# Antibody substitutions against a STAS domain-containing protein

The target is a STAS domain-containing protein from Micromonosporaceae.

Target sequence: MAFTGITRRAGDAVIGVDLAGELSGPDVVTLQTMIFEAIIEGSPDELIVDLGGVVFLGADGHRALVSGYVVAVEYGTTYRVVSARDQVLGTLRANQTSEMLADSRDLGALLLALLSRPAAGPA

Starting antibody Fv, with each chain numbered sequentially: VH: EVQLVESGGGLIQPGGSLRLSCSASEFTFSKPAMTWVRQAPGKGLEWVSIIGYDGSTYYADSVKGRFSISRDDSRNTLYLQMNSLRAEDTAVYYCARSERVPLSDGSRRKAWIWGQGTMVTVSS VL: QSALTQPPSASGSPGQSVTISCTGTRSNIGRFDYVSWYQQHPGKAPKLIISEVSKRPSGVPARFSGSKSGNRASLTVSGLQTEDEADYYCSSFDMSLLMTVFGTGTKVTVL

In silico complex, binder last:
């Protein structure tokens, strides 16, 4: 059970990544790569990651999304993760503790937490 | 064309504090990422700190807890407050701002635009 | 961070070509087509001369060119001129560190 992703581009200003399916398991490397390529090689002012078609967000999928935020800040790209609902929204809230939102301005803490996590297991 | 000018460097003893400033010549409506990069004498470039579009901040491990980055968009100015300075903090400190740079093929891509640097020397 | 390795020096006579290597890993140069080159004259700020492996900013002379193969990027300065004497730094994004990394730097001397 894989995810699908469609990249849409509005000139140089906005890139959208529309995701569907399950964000977990080995396909997460493809998701992370897709986000990083959109930021680094696409060089947009804004990246919108649309989770409207996503029915499941695993821990490794969440880590990939957070790593996108870290990279986007470094490249001066506004990063929006939108349209989460149900289990996906619950996962984002559960992993975005109140300290995580308050610590969004301390990318060192986010980066350290991300780098300290074990590689995604069979989740 | 954006120009960045750093100031506030100087000679300071270990344990002292300095505040660096970086003024930009042009205002921008977007909130570009802004960063401090340092270069010790005869050494390569090292990222020190970055402040993002949303005010989020990042610090290299070597300076975390001692340095504080901030920005005043109304004055078009970036700051680096450096406390508990050590000899290994001796470097030229550059500010840099993320800008879209026109390329020779007509496209525009994000890149860092650098200031001229200000020298910080930490010595007894 | 100096995650990218460059030769410490290179030299050439006016009119010759000089090529500078930048060796990384699969987590940086080998992963993305994102390699920048900066020129730094003594006492001056680094200036971007190549972006995205091979693209020149407007106003940078055509004698500066870049390429990449595998984990290795190259900057070539053809038709070398005395003003090309400077330090040159590569940079890329590292997927493992989630940050931009810089090369160790190369001093180019014009003989």
């Amino acid at each position: 059970m894989a995810f699908t992703g469609i990249t849409r581009r509005a000139g140089d200003a906005v890139i959208g990544v529309d995701l569907a399916g399950e964000l977990s398991g080995p396909d997460v490397v493809t998701l992370q790569t897709m986000i990083f390529e959109a930021i680094i090689e696409g060089s947009p002012d804004e990246l919108i990651v649309d989770l409207g078609g996503v029915v499941f967000l695993g821990a490794d999928g969440h880590r990939a999304l957070v790593s996108g935020y870290v990279v986007a800040v470094e490249y001066g790209t506004t990063y929006r993760v939108v349209s989460a609902r149900d289990q996906v929204l619950g996962t984002l809230r559960a992993n975005q503790t109140s300290e995580m939102l308050a610590d969004s301005r301390d990318l060192g803490a986010l980066l350290l937490a991300l780098l300290s996590r074990p590689a995604a297991g069979p989740a | 064309e954006v120009q960045l000018v750093e100031s506030g460097g100087g000679l300071i003893q270990p344990g002292g504090s300095l505040r660096l400033s970086c003024s930009a010549s042009e205002f921008t409506f977007s909130k570009p990422a802004m960063t401090w990069v340092r270069q010790a004498p005869g050494k390569g470039l090292e990222w020190v700190s970055i402040i993002g579009y949303d005010g989020s901040t990042y610090y290299a491990d070597s300076v975390k807890g001692r340095f504080s980055i901030s920005r005043d968009d109304s004055r078009n100015t970036l700051y680096l407050q450096m406390n508990s300075l050590r000899a290994e903090d001796t470097a030229v400190y550059y500010c840099a701002r993320s800008e879209r740079v026109p390329l020779s093929d007509g496209s525009r891509r994000k890149a860092w635009i650098w200031g001229q640097g200000t020298m910080v020397t930490v010595s007894s | 961070q100096s995650a990218l390795t460059q030769p410490p020096s290179a030299s050439g006579s006016p009119g010759q070509s000089v090529t500078i290597s930048c060796t990384g890993t699969r987590s940086n140069i080998g992963r993305f087509d994102y390699v920048s080159w900066y020129q730094q004259h003594p006492g001056k700020a680094p200036k971007l001369i190549i972006s995205e492996v091979s693209k020149r900013p407007s106003g940078v002379p055509a004698r500066f060119s870049g390429s990449k193969s595998g984990n290795r990027a190259s900057l070539t300065v053809s038709g070398l001129q005395t003003e090309d004497e400077a330090d040159y730094y590569c940079s890329s994004f590292d997927m493992s560190l989630l940050m931009t990394v810089f090369g160790t730097g190369t001093k180019v001397t014009v003989l």

All structures and effects on binding described here are computed, not measured.

## Light F93G + T100D

With light F93G + T100D applied, predicted binding is reduced. In the starting design, light F93 lies against target F36, I40, V71 and Y75, while light T100 hydrogen-bonds to target E74. The variant cannot be placed reliably. Losing the ring and bringing an acid near a glutamate could both contribute. The starting design remains the current lead.

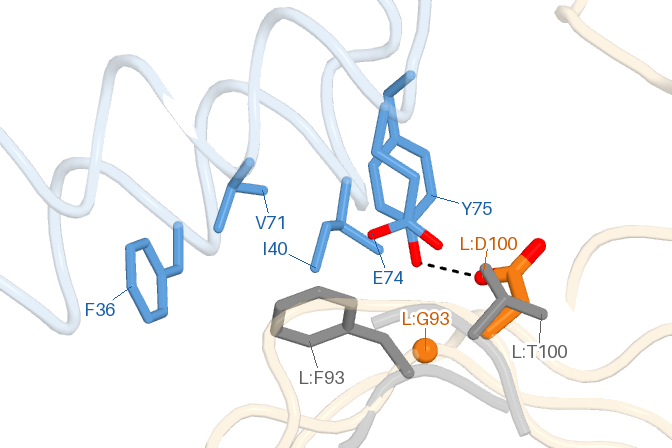
Light F93G + T100D, with old side chains gray, new ones orange, and target F36, I40, V71, E74 and Y75 blue. These views use one predicted model apiece and draw its polar contacts as dashes; only those that persist from model to model count as bonds in the text.

## Heavy S98R

Modelled binding improves after heavy S98R. Serine only grazes target Y75 and G76, whereas arginine rests against Y75 and hydrogen-bonds to its backbone. The longer reach apparently outweighs some lost light-chain contacts, and this design becomes the current lead.

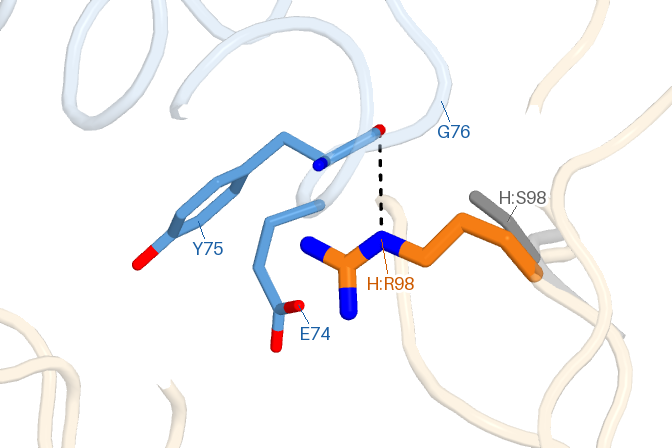
Heavy S98R beside target E74, Y75 and G76.

## Heavy D54S + light D33E + light F93T

Predicted affinity following these substitutions falls far below that of the current lead, and no dependable pose emerges. Beforehand, heavy D54 hydrogen-bonds to target Y69, light D33 sits near the like-charged target E41, and light F93 contacts target V71, E74 and Y75. Threonine probably covers that patch poorly, but its effect is not isolated.

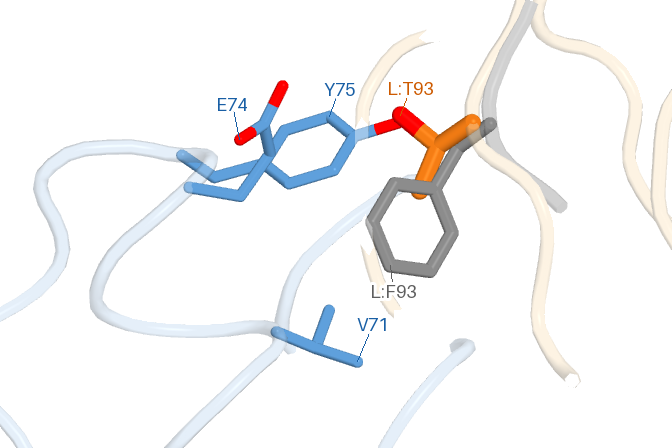
Light F93T laid onto the earlier pose, with target V71, E74 and Y75.

## Heavy K110L + light R31Q + light F32I

With these substitutions applied, binding is expected to be much weaker, and the complex cannot be modelled with confidence. Leucine cannot reproduce heavy K110's salt bridge to target D45 or its hydrogen bonds to the backbone of target P44 and G76. Light R31's bond to target T33 and light F32's packing against target F36 and I40 are also at risk.

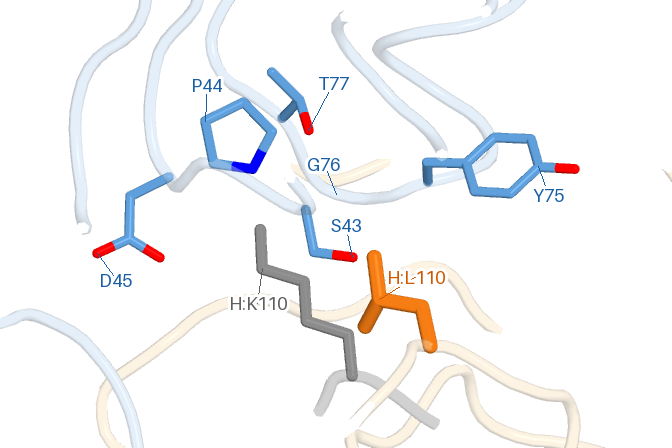
Heavy K110L near target P44, D45 and G76.

## Heavy R109K

Computed binding deteriorates after heavy R109K. Lysine keeps the positive charge and the hydrogen bond to the backbone of target E41, and adds packing against target S43. The contacts do not explain the decline.

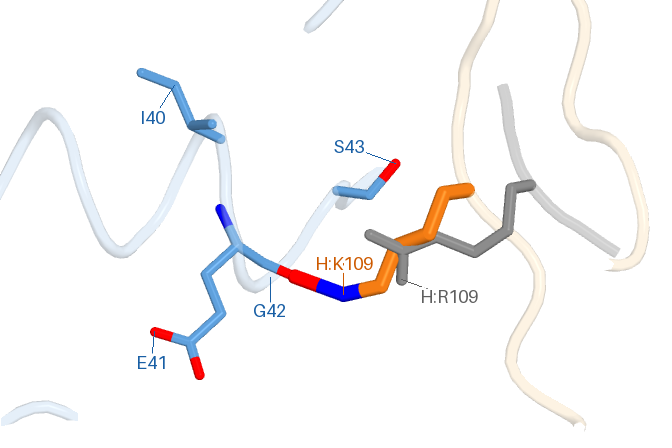
Heavy R109K with target I40, E41, G42 and S43.

## Heavy D54Y + light Y34I

Predicted affinity following this pair decreases sharply, leaving no reliable pose. A bulky ring replaces the heavy-chain aspartate bonded to target Y69, while the light chain loses a ring that lies against target I40 and Y75. Either change could be responsible.

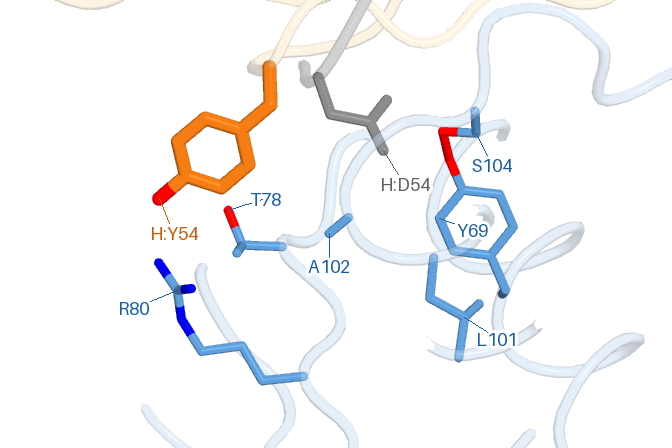
Heavy D54Y laid onto the earlier pose, near target Y69, T78 and R80.

## Light R31N

With light R31N applied, modelled binding is reduced. Arginine hydrogen-bonds to target T33, but asparagine makes no lasting contact, probably because it is too short to reach that helix.

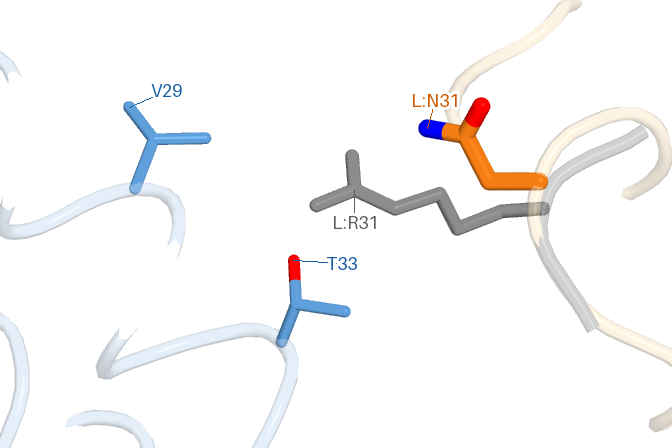
Light R31N with target V29 and T33.

## Heavy D54T + light F32R + light D33E

Predicted binding deteriorates greatly after these substitutions, and the antibody's placement becomes uncertain. Light F32R puts a charge where a ring meets the nonpolar target F36 and I40, a plausible penalty. However, heavy D54T also alters the partner of target Y69, and light D33E lengthens an acid near target E41, so the cause is unresolved.

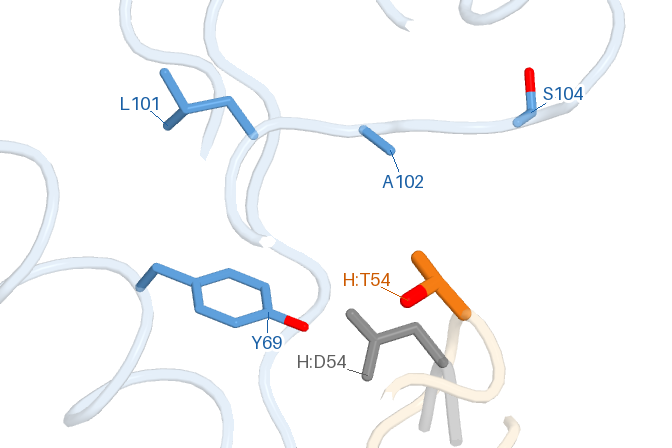
Heavy D54T near target Y69, L101, A102 and S104.

## Light D33N + M99F

Relative to the current lead, computed affinity increases following light D33N + M99F. Light N33 removes the like-charge pairing with target E41 and hydrogen-bonds to it through its own backbone. Light F99 brushes target E74, where methionine has no stable contact. Light F32, F93 and T100 also recover contacts. Relief of repulsion may help, although neither substitution is tested alone. Both are carried forward.

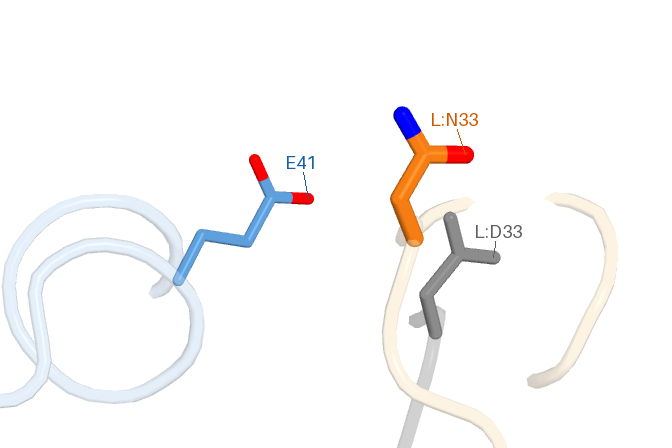
Light D33N beside target E41.

## Heavy Y53S

With heavy Y53S applied, predicted binding is roughly maintained. Serine gives up tyrosine's packing against target V73, T77 and T78 and its hydrogen bond to the backbone of target Y79. New backbone bonds between heavy T57 and target R105 and L107 may compensate. The current lead is unchanged.

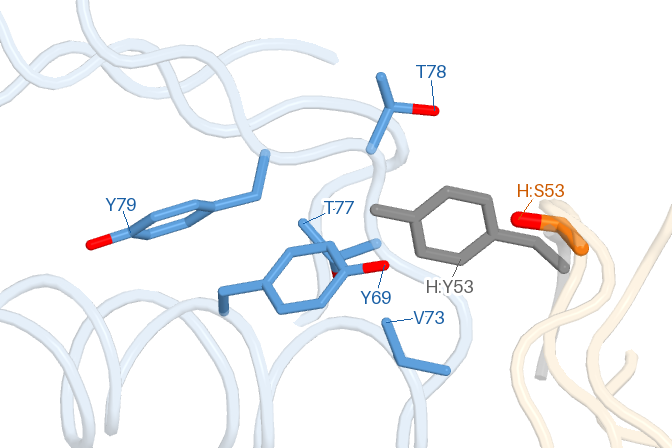
Heavy Y53S with target V73, T77, T78 and Y79.

## Light F93I

Modelled binding weakens after light F93I. Phenylalanine spans target F36, I40, V71 and Y75, while isoleucine reaches only I40 and V71. Losing both aromatic partners suggests that this patch needs the breadth of a ring as well as hydrophobicity.

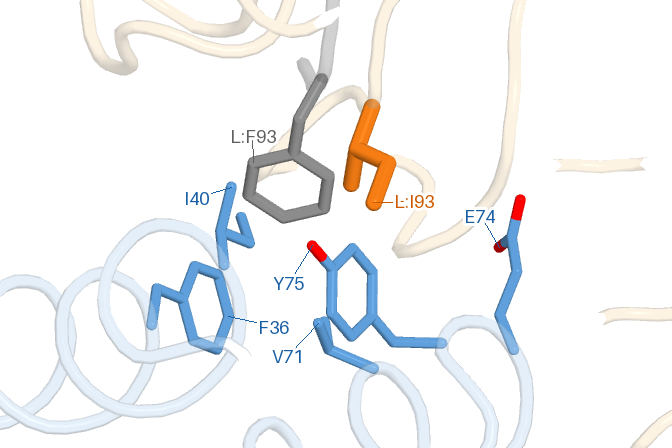
Light F93I among target F36, I40, V71 and Y75.

## Light F99Y

Predicted affinity following light F99Y decreases. The glancing contact with target E74 disappears, as does the backbone hydrogen bond from light T100 to that residue. The added hydroxyl may disturb how the loop sits.

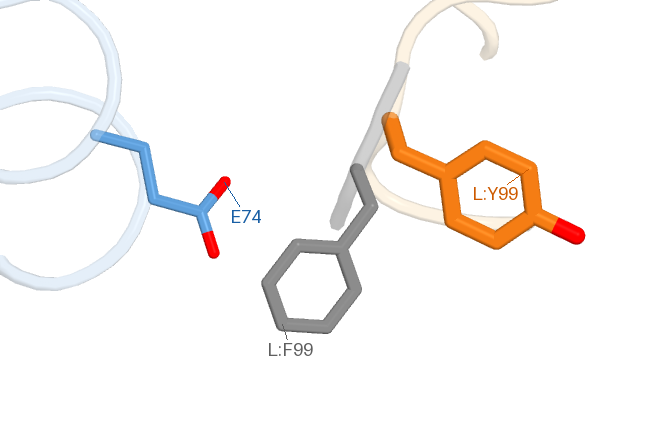
Light F99Y near target E74.

## Heavy Y53L + light M95E + light L98F

With these substitutions applied, computed binding is enhanced. Heavy L53 trades tyrosine's contacts with target T78 and Y79 for packing against target G76 and a backbone-to-backbone hydrogen bond with target V73. The smaller side chain may let the main chains approach.

Light E95 keeps methionine's contact with target F36 but loses Q32. Light F98 keeps leucine's contacts with target F36, S67 and V71 but loses V70. Elsewhere, heavy Y58 gains packing against target E74, while light R31 and T100 lose their bonds to target T33 and E74, respectively. No single substitution can be credited, and all three enter the current lead.

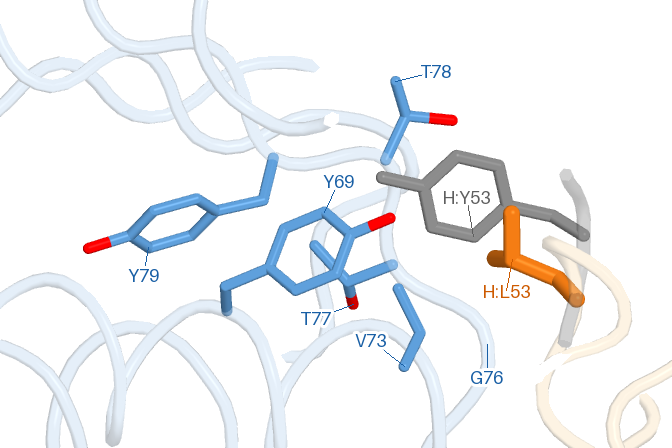
Heavy Y53L with target V73, G76, T77, T78 and Y79.

## Light Y34L

Predicted binding deteriorates severely after light Y34L, and no trustworthy pose remains. Tyrosine rests against target I40 and Y75. Since this is the only change, leucine appears unable to replace its flat ring, its hydroxyl or both.

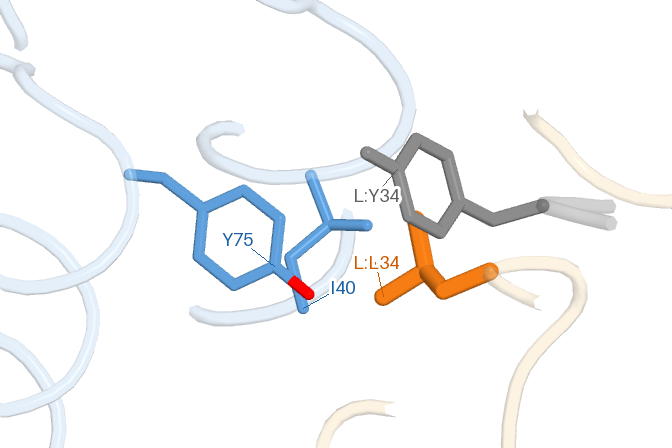
Light Y34L beside target I40 and Y75.

## Heavy Y58S + light E52Y

Modelled affinity following this pair decreases. Heavy Y58 lies against target V70 and E74, whereas serine meets target L107 instead, and heavy L53 loses its hold on target V73. Light Y52 hydrogen-bonds to the backbone of target I40, where glutamate only skims target E41 and S43. The heavy-chain losses may outweigh that gain.

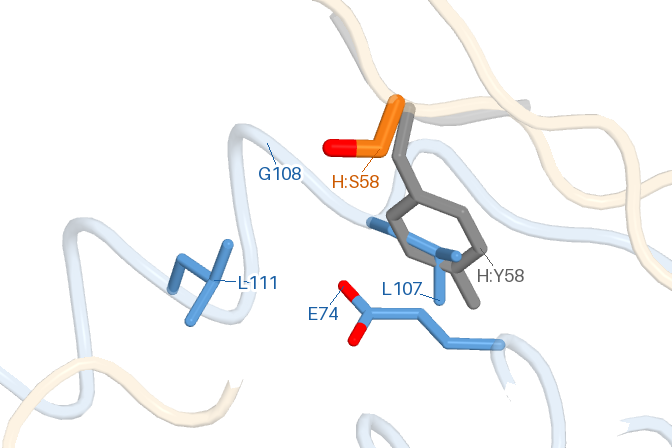
Heavy Y58S, with the old binder laid onto the new pose, near target E74, L107 and L111.

## Heavy S56A + R98P

With heavy S56A + R98P applied, predicted binding is greatly reduced. Proline still touches target Y75 but cannot donate arginine's hydrogen bond to its backbone. The pose shifts: heavy position 56 moves from grazing target V73 to grazing target R105 and L107, and heavy L53 leaves target V73 and T77. Proline may also distort the loop, though its effect is not separated from alanine's.

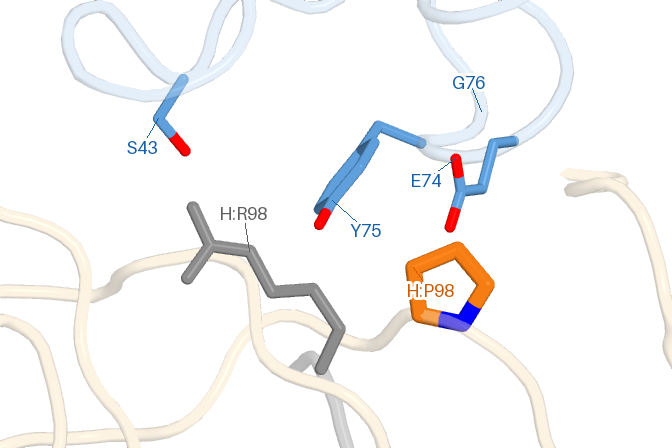
Heavy R98P with target S43, E74, Y75 and G76.

## The resulting design

The best design carries heavy Y53L + S98R and light D33N + M95E + L98F + M99F. Its predicted binding is far better than that of the start, with moderate confidence in the modelled interface.

Final sequence: VH: EVQLVESGGGLIQPGGSLRLSCSASEFTFSKPAMTWVRQAPGKGLEWVSIIGLDGSTYYADSVKGRFSISRDDSRNTLYLQMNSLRAEDTAVYYCARRERVPLSDGSRRKAWIWGQGTMVTVSS VL: QSALTQPPSASGSPGQSVTISCTGTRSNIGRFNYVSWYQQHPGKAPKLIISEVSKRPSGVPARFSGSKSGNRASLTVSGLQTEDEADYYCSSFDESLFFTVFGTGTKVTVL

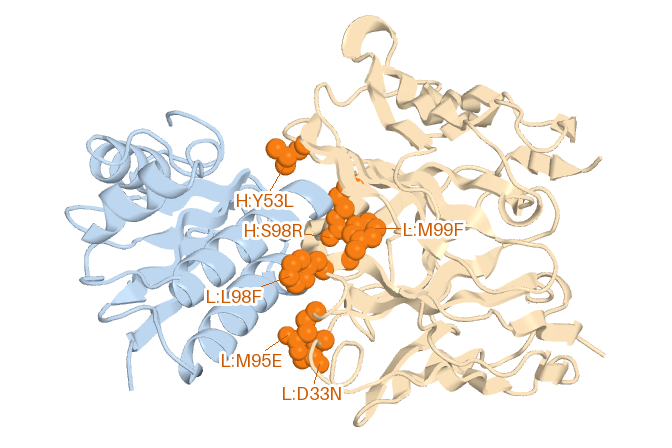
The whole final complex, with the target pale blue, the binder pale orange and side chains that differ from the start as orange spheres.

## What the target wants from a binder

The predictions favor aromatic side chains over the helical patch of target F36, I40, V71 and Y75. The evidence is clearest at light Y34 and F93, where single aliphatic replacements fare worse. Light F32, F98 and F99 extend this cover.

Along the target's loops and the adjoining helix ends, they favor long, positively charged hydrogen-bond donors. Heavy R98 and R109 reach the target backbone, while heavy R100 and K110 also pair with target D45. Light R31 likewise seems to need its length to reach target T33.

Around target Y69, V73 and E74, the best design uses heavy D54 for hydrogen bonding and heavy L53 and Y58 for packing, although position 53 tolerates varied side chains. Near target E41 it has neutral light N33. Support for these four choices comes only from combined substitutions.

The predictions argue against removing the rings at light 34 and 93, adding a hydroxyl to light F99, shortening light R31, or treating lysine as equivalent to heavy R109. Less certainly, they discourage an acid beside target E41 and the loss of donors at heavy 98 and 110.